The binder covered a surface formed by a helix, the loop after it and a neighbouring strand of the target, an EthD domain-containing protein from Chaetothyriales. The starting design was a helical minibinder of 66 residues. All structures and binding effects described here were computed, and none was measured.

Target sequence: MEYCQFLQPTMAPIEIHLVDLGVAEKSIPENTPVVMINLIKFKPQTTYPKGSPHSTLSGQEAYLTRYGGAFFQLSASMSSDSEQPTVKPLFLGKPQANLIAEPYGGKDIWDMVGIIWYPNFAAFRKLLESKDYQEQALPHRLASIEEYRLYAATELSL

Starting binder: GIPEILDYLYEKAEDNQDAKDFINQIRNVYAKKPHETELIKMYITMAAIVVKESMKRRARERGGGQ

Predicted structure:
Amino acid sequence: MEYCQFLQPTMAPIEIHLVDLGVAEKSIPENTPVVMINLIKFKPQTTYPKGSPHSTLSGQEAYLTRYGGAFFQLSASMSSDSEQPTVKPLFLGKPQANLIAEPYGGKDIWDMVGIIWYPNFAAFRKLLESKDYQEQALPHRLASIEEYRLYAATELSL
Amino acid sequence: GIPEILDYLYEKAEDNQDAKDFINQIRNVYAKKPHETELIKMYITMAAIVVKESMKRRARERGGGQ
Repeated sequence: MEYCQFLQPTMAPIEIHLVDLGVAEKSIPENTPVVMINLIKFKPQTTYPKGSPHSTLSGQEAYLTRYGGAFFQLSASMSSDSEQPTVKPLFLGKPQANLIAEPYGGKDIWDMVGIIWYPNFAAFRKLLESKDYQEQALPHRLASIEEYRLYAATELSL
Repeated sequence: GIPEILDYLYEKAEDNQDAKDFINQIRNVYAKKPHETELIKMYITMAAIVVKESMKRRARERGGGQ
């Protein structure tokens, strides 16, 4: 019993939600390119709501094909409507090790790192707050991801 | 070239319809924006990861069948 008093049966997994992007935008330089740094741990199998038309896949496969396909089509559609550059995936990698020792490194184990360039944070926000993203892409993100870190960064200038 | 790589991956996807649909999306992007080389390469990498996993899954099913 004592080994379990801090471990309670969890409810269904809590959906991984973004912060209010309008609030976050206030602390991010306007009209400045941003790089989104993603650390992703995939679910072994997707968890879609009951009644979903989507068959079960591994989290990685669903993320890459279903989410990735929807995301890039929607982002490409936004670029076609403006003169701004296309959103650019800069790096897709497999983390091999956490090199920071305990206690500061913790037990972070990640399946994928993705680094994606945006022309500015407003472009990122517009995409993610769009109804099409929420209907076509978001369900696959929520079904496929177990744990997530997402940082918006701007280049340090000289 | 890129069309030959996509044809190869499409064939190796076999019955994985999600992978095939994704590869067709890559074909469409390539046809419309052939000069976006970094984007196309990333798409191909994503497709290759999925197809490789499909091939491993099929090999386990065939080798471990009852």

Each mutant was made from the best design so far, the incumbent, and compared with it. Substitutions always refer to the binder, and the residues they contact belong to the target.

The N16S/V50L mutant, modelled with the target, was seemingly a far weaker binder. Binder Asn16 had hydrogen-bonded to target Glu61, while Val50 in helix 3 lay against Glu61, Leu64 and Thr65. The mutant gave no reliable complex. Serine may have been too short or leucine too bulky, but the effects could not be separated.

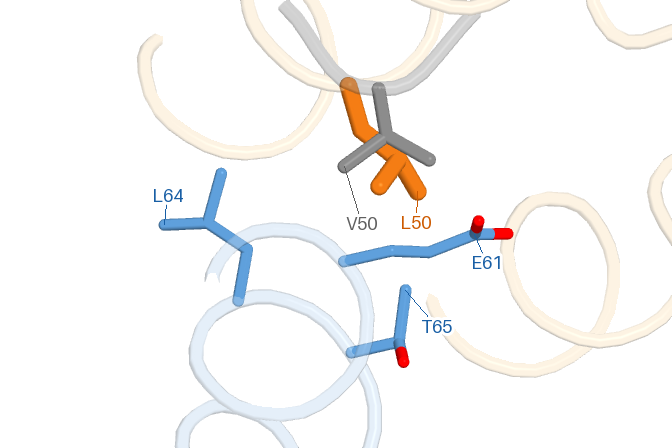
V50L beside target Glu61, Leu64 and Thr65, with the old side chain gray, the new one orange and target residues blue. These views use one predicted model apiece and draw its polar contacts as dashes; the text follows the consensus of the predictions, so the two can differ.

D18S looked neither better nor worse than the incumbent in predicted binding. Binder Asp18, in helix 2, had formed a salt bridge with target Arg66 but also sat near the like-charged Glu61. Serine kept contact with Leu57 and hydrogen-bonded to Glu61, so losing the bridge and relieving the repulsion may have cancelled out.

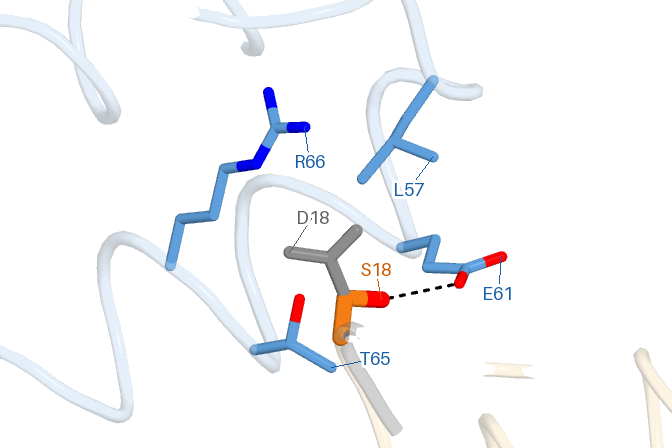
D18S with target Leu57, Glu61 and Arg66.

P3L/Q25L was predicted to make a better binder and became the incumbent. Position 3, in helix 1, had no lasting target contact either way. In helix 2, Gln25 had touched only target Gly69, whereas leucine also reached Gln73, and binder Lys33 gained a hydrogen bond to the Ser79 backbone. Nonpolar cover over the exposed glycine plausibly helped, though neither substitution was tested alone.

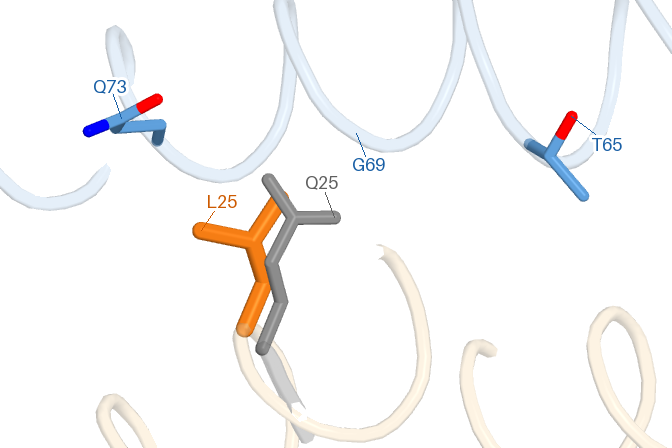
Q25L with target Gly69 and Gln73.

Adding E36L/I49T was expected to tighten binding, and both were carried forward. Binder Glu36, in the loop before helix 3, had only grazed target Pro85, while leucine settled against Pro85 and Ala76, nonpolar partners that suit it. Thr49 touched Leu64 as isoleucine had. Binder His35 also engaged Ser80 and Asp81, and Ile40 reached Phe72, although Met42 left Leu92. The contacts pointed to the loop, without isolating its contribution.

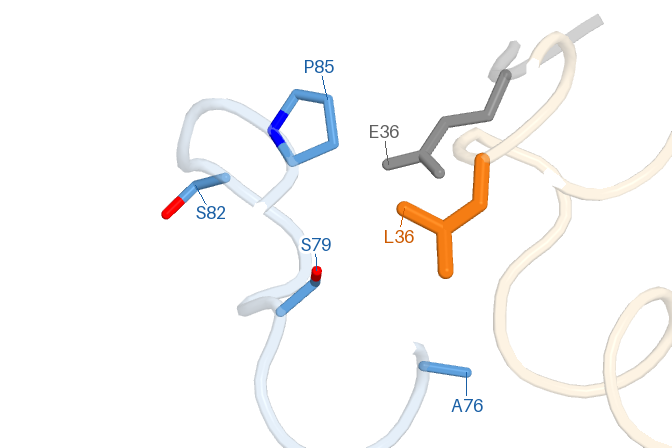
E36L with target Ala76 and Pro85.

Modelled in the complex, K33Q/Y43F was seemingly no different as a binder. In the binder's loop, Gln33 kept lysine's hydrogen bond to the target Ala76 backbone but lost the one to Ser79, and His35 let go of Ser80 and Asp81. In helix 3, Phe43 added Phe71 to tyrosine's contacts with Gly68 and Phe72. Extra packing may have offset the lost bonds.

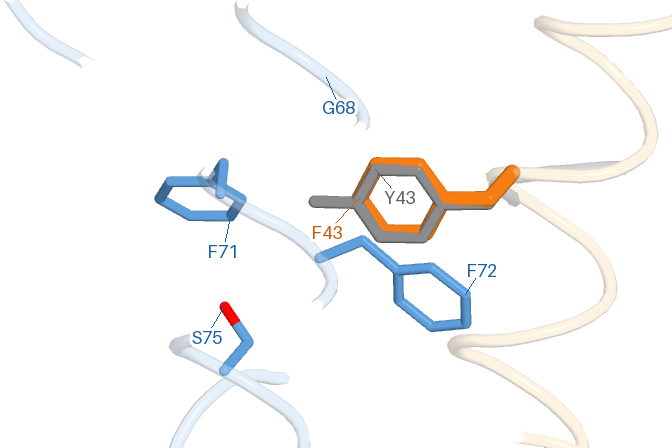
Y43F with target Gly68, Phe71 and Phe72.

The D18E/E38D mutant looked level with the incumbent in the predictions. The longer Glu18 kept the salt bridge to target Arg66 without the close approach to Glu61. In helix 3, Asp38 rested on Pro89, which glutamate had scarcely reached. Both substitutions preserved charge, and their length apparently mattered little.

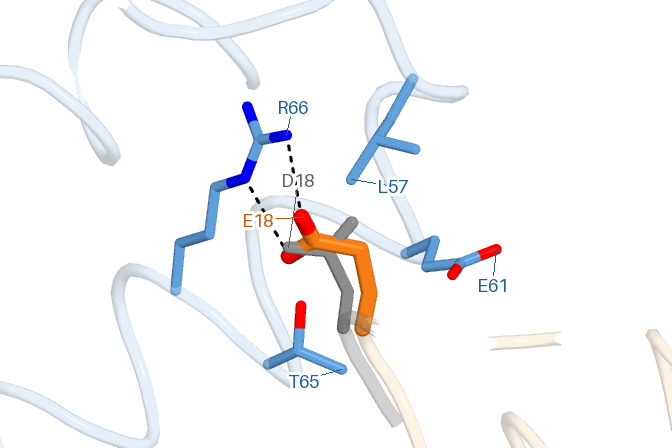
D18E with target Leu57, Glu61 and Arg66.

L39Y was predicted to leave binding essentially unchanged. Binder Leu39, in helix 3, had lain against target Phe72 and Val87. Tyrosine kept Phe72, exchanged Val87 for Pro85 and Pro89, and hydrogen-bonded to Ser75. The site evidently had room for a ring, but binder His35 lost its bond to Ser80, and the gains brought no net benefit.

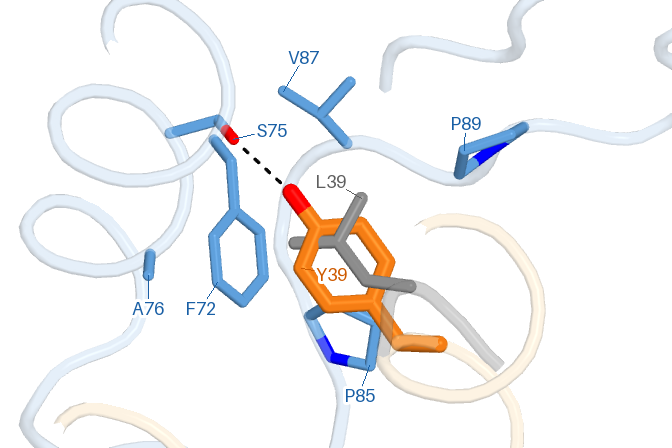
L39Y with target Phe72, Ser75, Pro85, Val87 and Pro89.

Introducing Y43A was expected to strengthen binding, and this mutant became the incumbent. Tyrosine had covered target Gly68 and Phe72, while alanine touched only Phe72. Binder Phe22 now reached Gly68, and Asp18 shifted from Leu57 onto Thr65 and Arg66. Removing the ring probably let helix 2 seat more closely against the target helix.

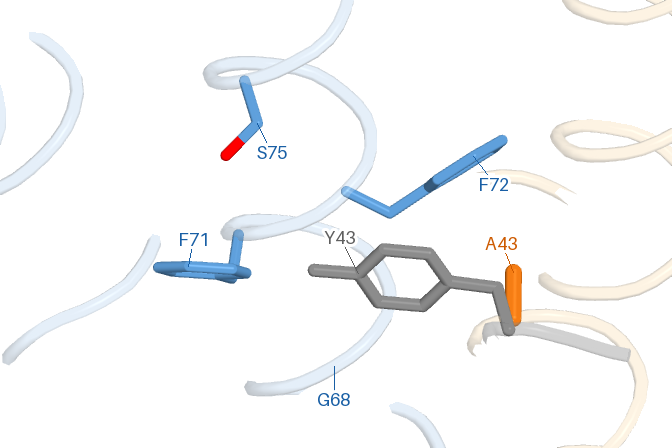
Y43A with target Gly68 and Phe72.

F22E/I40N was seemingly a much weaker binder when modelled, and no trustworthy complex emerged. Binder Phe22 had spanned target Thr65, Gly68, Gly69 and Phe72, and Ile40 had also pressed on Phe72. A charge and an amide in this nonpolar patch would be costly to strip of water, a likely explanation that did not single out either substitution.

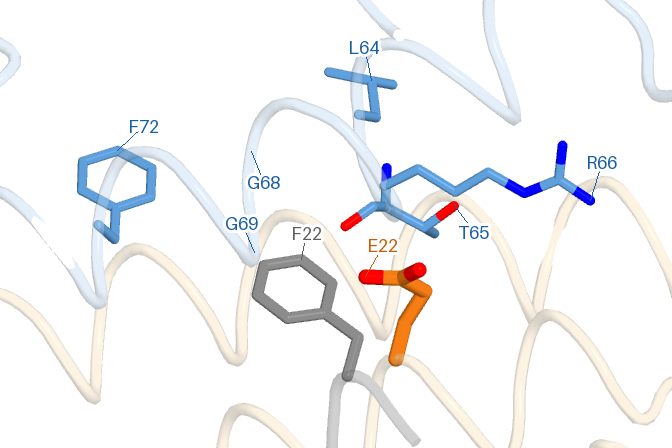
F22E with target Thr65, Gly68, Gly69 and Phe72.

F22L/E53R looked neither stronger nor weaker than the incumbent by prediction. Binder Leu22 retained only target Thr65 from the ring's contacts. Farther along helix 3, Arg53 packed against and hydrogen-bonded to Gln60, which glutamate had hardly met. That bond may have compensated, or a smaller hydrophobic residue may simply have sufficed at position 22.

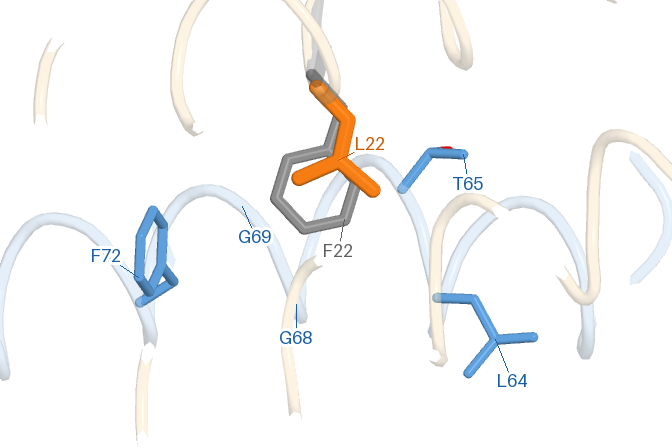
F22L with target Thr65, Gly68, Gly69 and Phe72.

E38D/M46H was predicted to give a poorer binder. Asp38 touched target Lys88 as glutamate had. Binder Met46, in helix 3, had lain across Leu64, Gly68 and Leu92, but histidine contacted only Leu64 and Met112, and binder Phe22 slipped off Phe72. Since E38D had been tolerated earlier, the polar imidazole in a greasy site was the likelier cause.

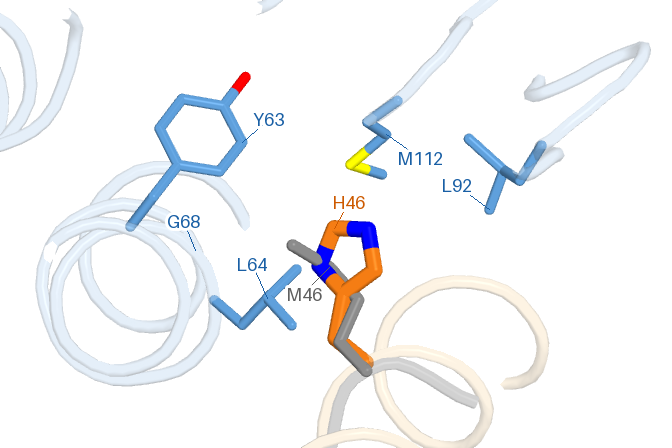
M46H with target Leu64, Gly68, Leu92 and Met112.

Adding K12E/M46F was expected to make no real difference to binding. Position 12, in helix 1, made no persistent target contact with either charge. Phe46 kept methionine's partners and added target Tyr63 and Met112. The site therefore seemed to accept a nonpolar ring, although the wider contact offered no advantage.

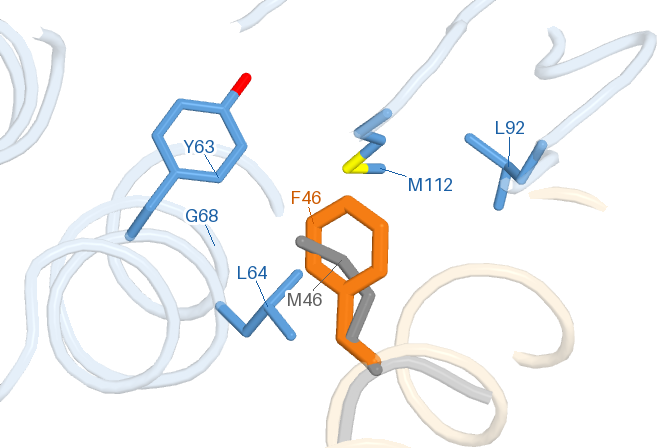
M46F with target Tyr63, Leu64, Gly68, Leu92 and Met112.

In the modelled complex, F22L/K33Y seemingly bound about as well as the incumbent. Binder Leu22 again touched only target Thr65. Tyr33 leaned on Ser80 in place of lysine's backbone hydrogen bonds to Ala76 and Ser79, and His35 lost its bond too. The thinner contacts did not account for the result, but leucine at 22 had now been tolerated without Arg53.

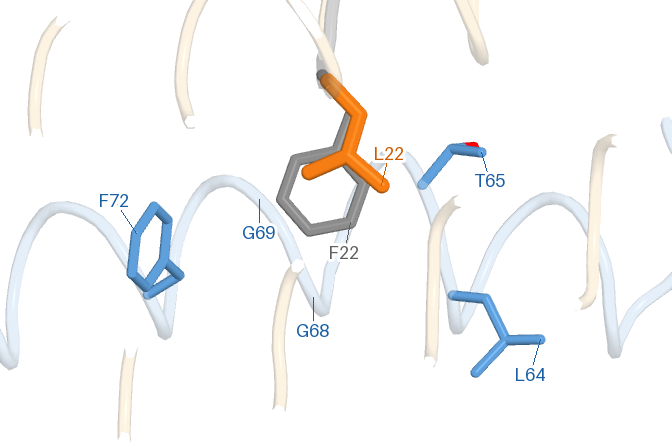
F22L with target Thr65, Gly68, Gly69 and Phe72.

The D18Y/L39H mutant looked far worse than the incumbent as a predicted binder. Tyr18 replaced the salt bridge to target Arg66 with hydrogen bonds to Arg66 and Ser55. His39 kept leucine's contacts with Phe72, Ser75 and Pro89 and added Ala76 and Val87. These contacts did not explain the drop. Serine at 18 had already dispensed with the bridge, so tyrosine's bulk or burial of the polar histidine were more plausible causes.

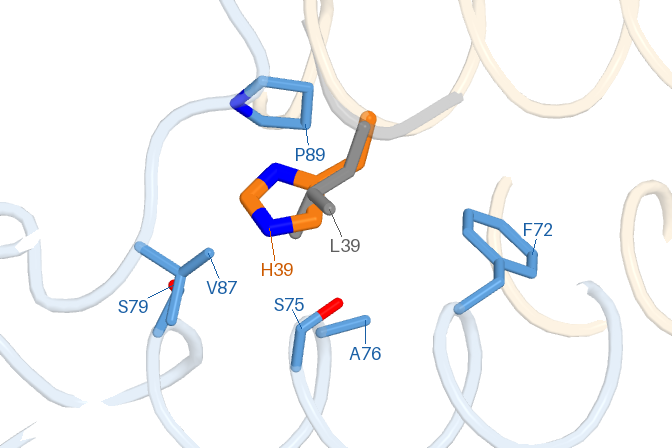
L39H with target Phe72, Ser75, Ala76, Val87 and Pro89.

K33L/E38Q was predicted to leave the binder about as good as before. Leu33 traded lysine's backbone hydrogen bonds for packing against target Ala76 and Ser80. Gln38 stayed on Lys88 and hydrogen-bonded to the Pro89 backbone. Neither position appeared to need its charge.

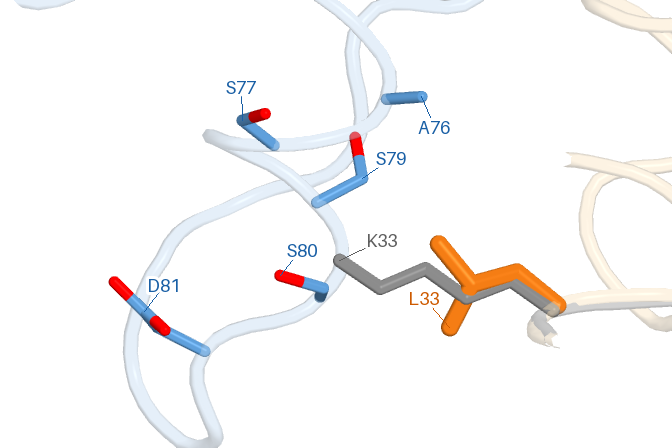
K33L with target Ala76, Ser79 and Ser80.

Introducing L25I was expected to leave binding much the same. Isoleucine covered target Gly69, Phe72 and Gln73 just as leucine had. Binder position 25 seemed indifferent to the branching of a medium-sized aliphatic side chain.

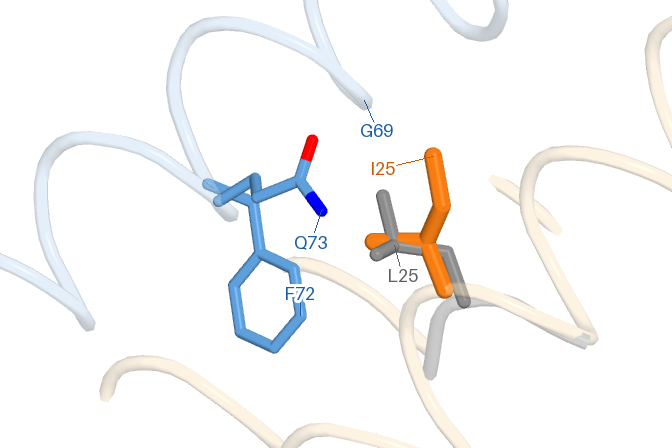
L25I with target Gly69, Phe72 and Gln73.

L25Y/V29D, once modelled, was seemingly a far weaker binder. Binder Tyr25 kept only target Gln73, losing Gly69 and Phe72. Val29, also in helix 2, had rested on Phe72 and Ala76, whereas aspartate made no stable contact, and binder Lys33 and Leu36 both left Ser79. An oversized ring, a charge beside Phe72, or both may have loosened this edge.

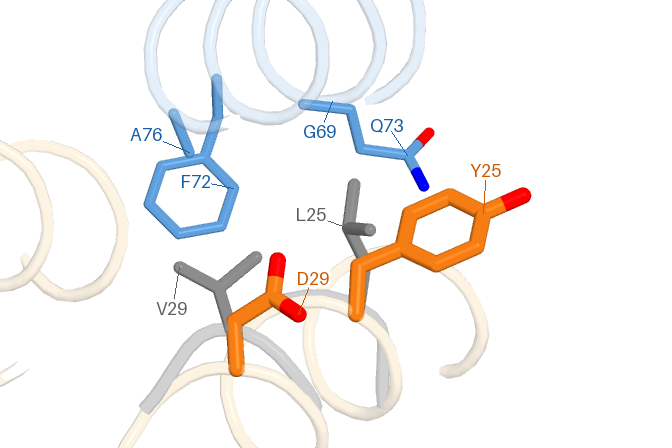
L25Y/V29D with target Gly69, Phe72, Gln73 and Ala76.

A43F looked worse than the incumbent in predicted binding. The ring added target Gly68 and Phe71 to alanine's contact with Phe72, but binder Phe22 lost Phe72 and Asp18 moved from packing on Thr65 and Arg66 back to Leu57. This largely mirrored Y43A, supporting the inference that bulk here displaced helix 2.

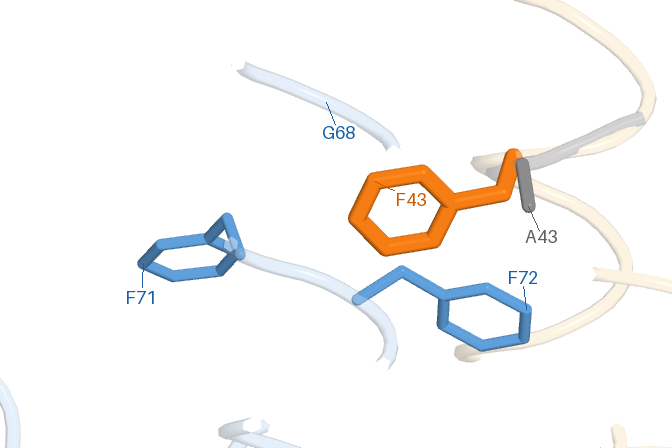
A43F with target Gly68, Phe71 and Phe72.

The best design overall carried P3L/Q25L/E36L/Y43A/I49T. It was predicted to bind far better than the start, with a confidently modelled interface.

Final binder: GILEILDYLYEKAEDNQDAKDFINLIRNVYAKKPHLTELIKMAITMAATVVKESMKRRARERGGGQ

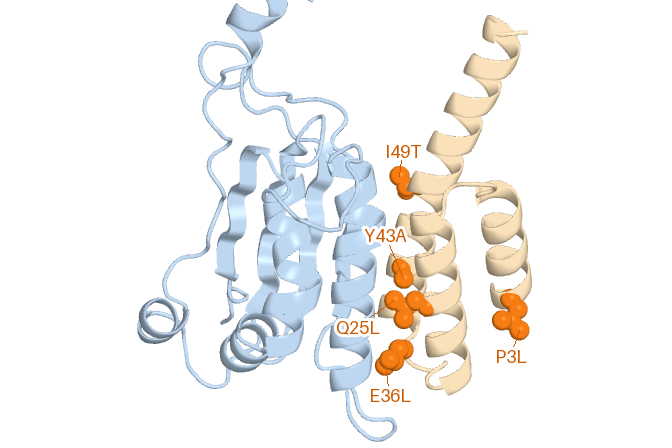
The final complex, with the target pale blue, the binder pale orange and side chains that differ from the start as orange spheres.

The predictions favored a nonpolar enclosure around target Phe72, built from binder positions 22, 25, 26, 29, 39, 40 and 43. Phenylalanine or leucine served at 22, leucine or isoleucine at 25, and leucine or tyrosine at 39, while position 43 did better with alanine than with a ring. Methionine or phenylalanine at 46 suited target Leu64 and Leu92, and leucine at 36, beside Ala76, was part of a favored pair. Binder Asn16 and Val50, next to target Glu61, were best kept, since changing them together was strongly disfavored. Positions 33 and 38 accepted varied side chains, and 18 accepted serine or either acid.

The models argued against aromatic bulk at 43 and against charged or strongly polar replacements at 22, 29, 39, 40 and 46, with tyrosine at 18 or 25 also suspect. All but the first of these warnings rested on paired substitutions. Close nonpolar fit along the target helix appeared to matter more than added contacts.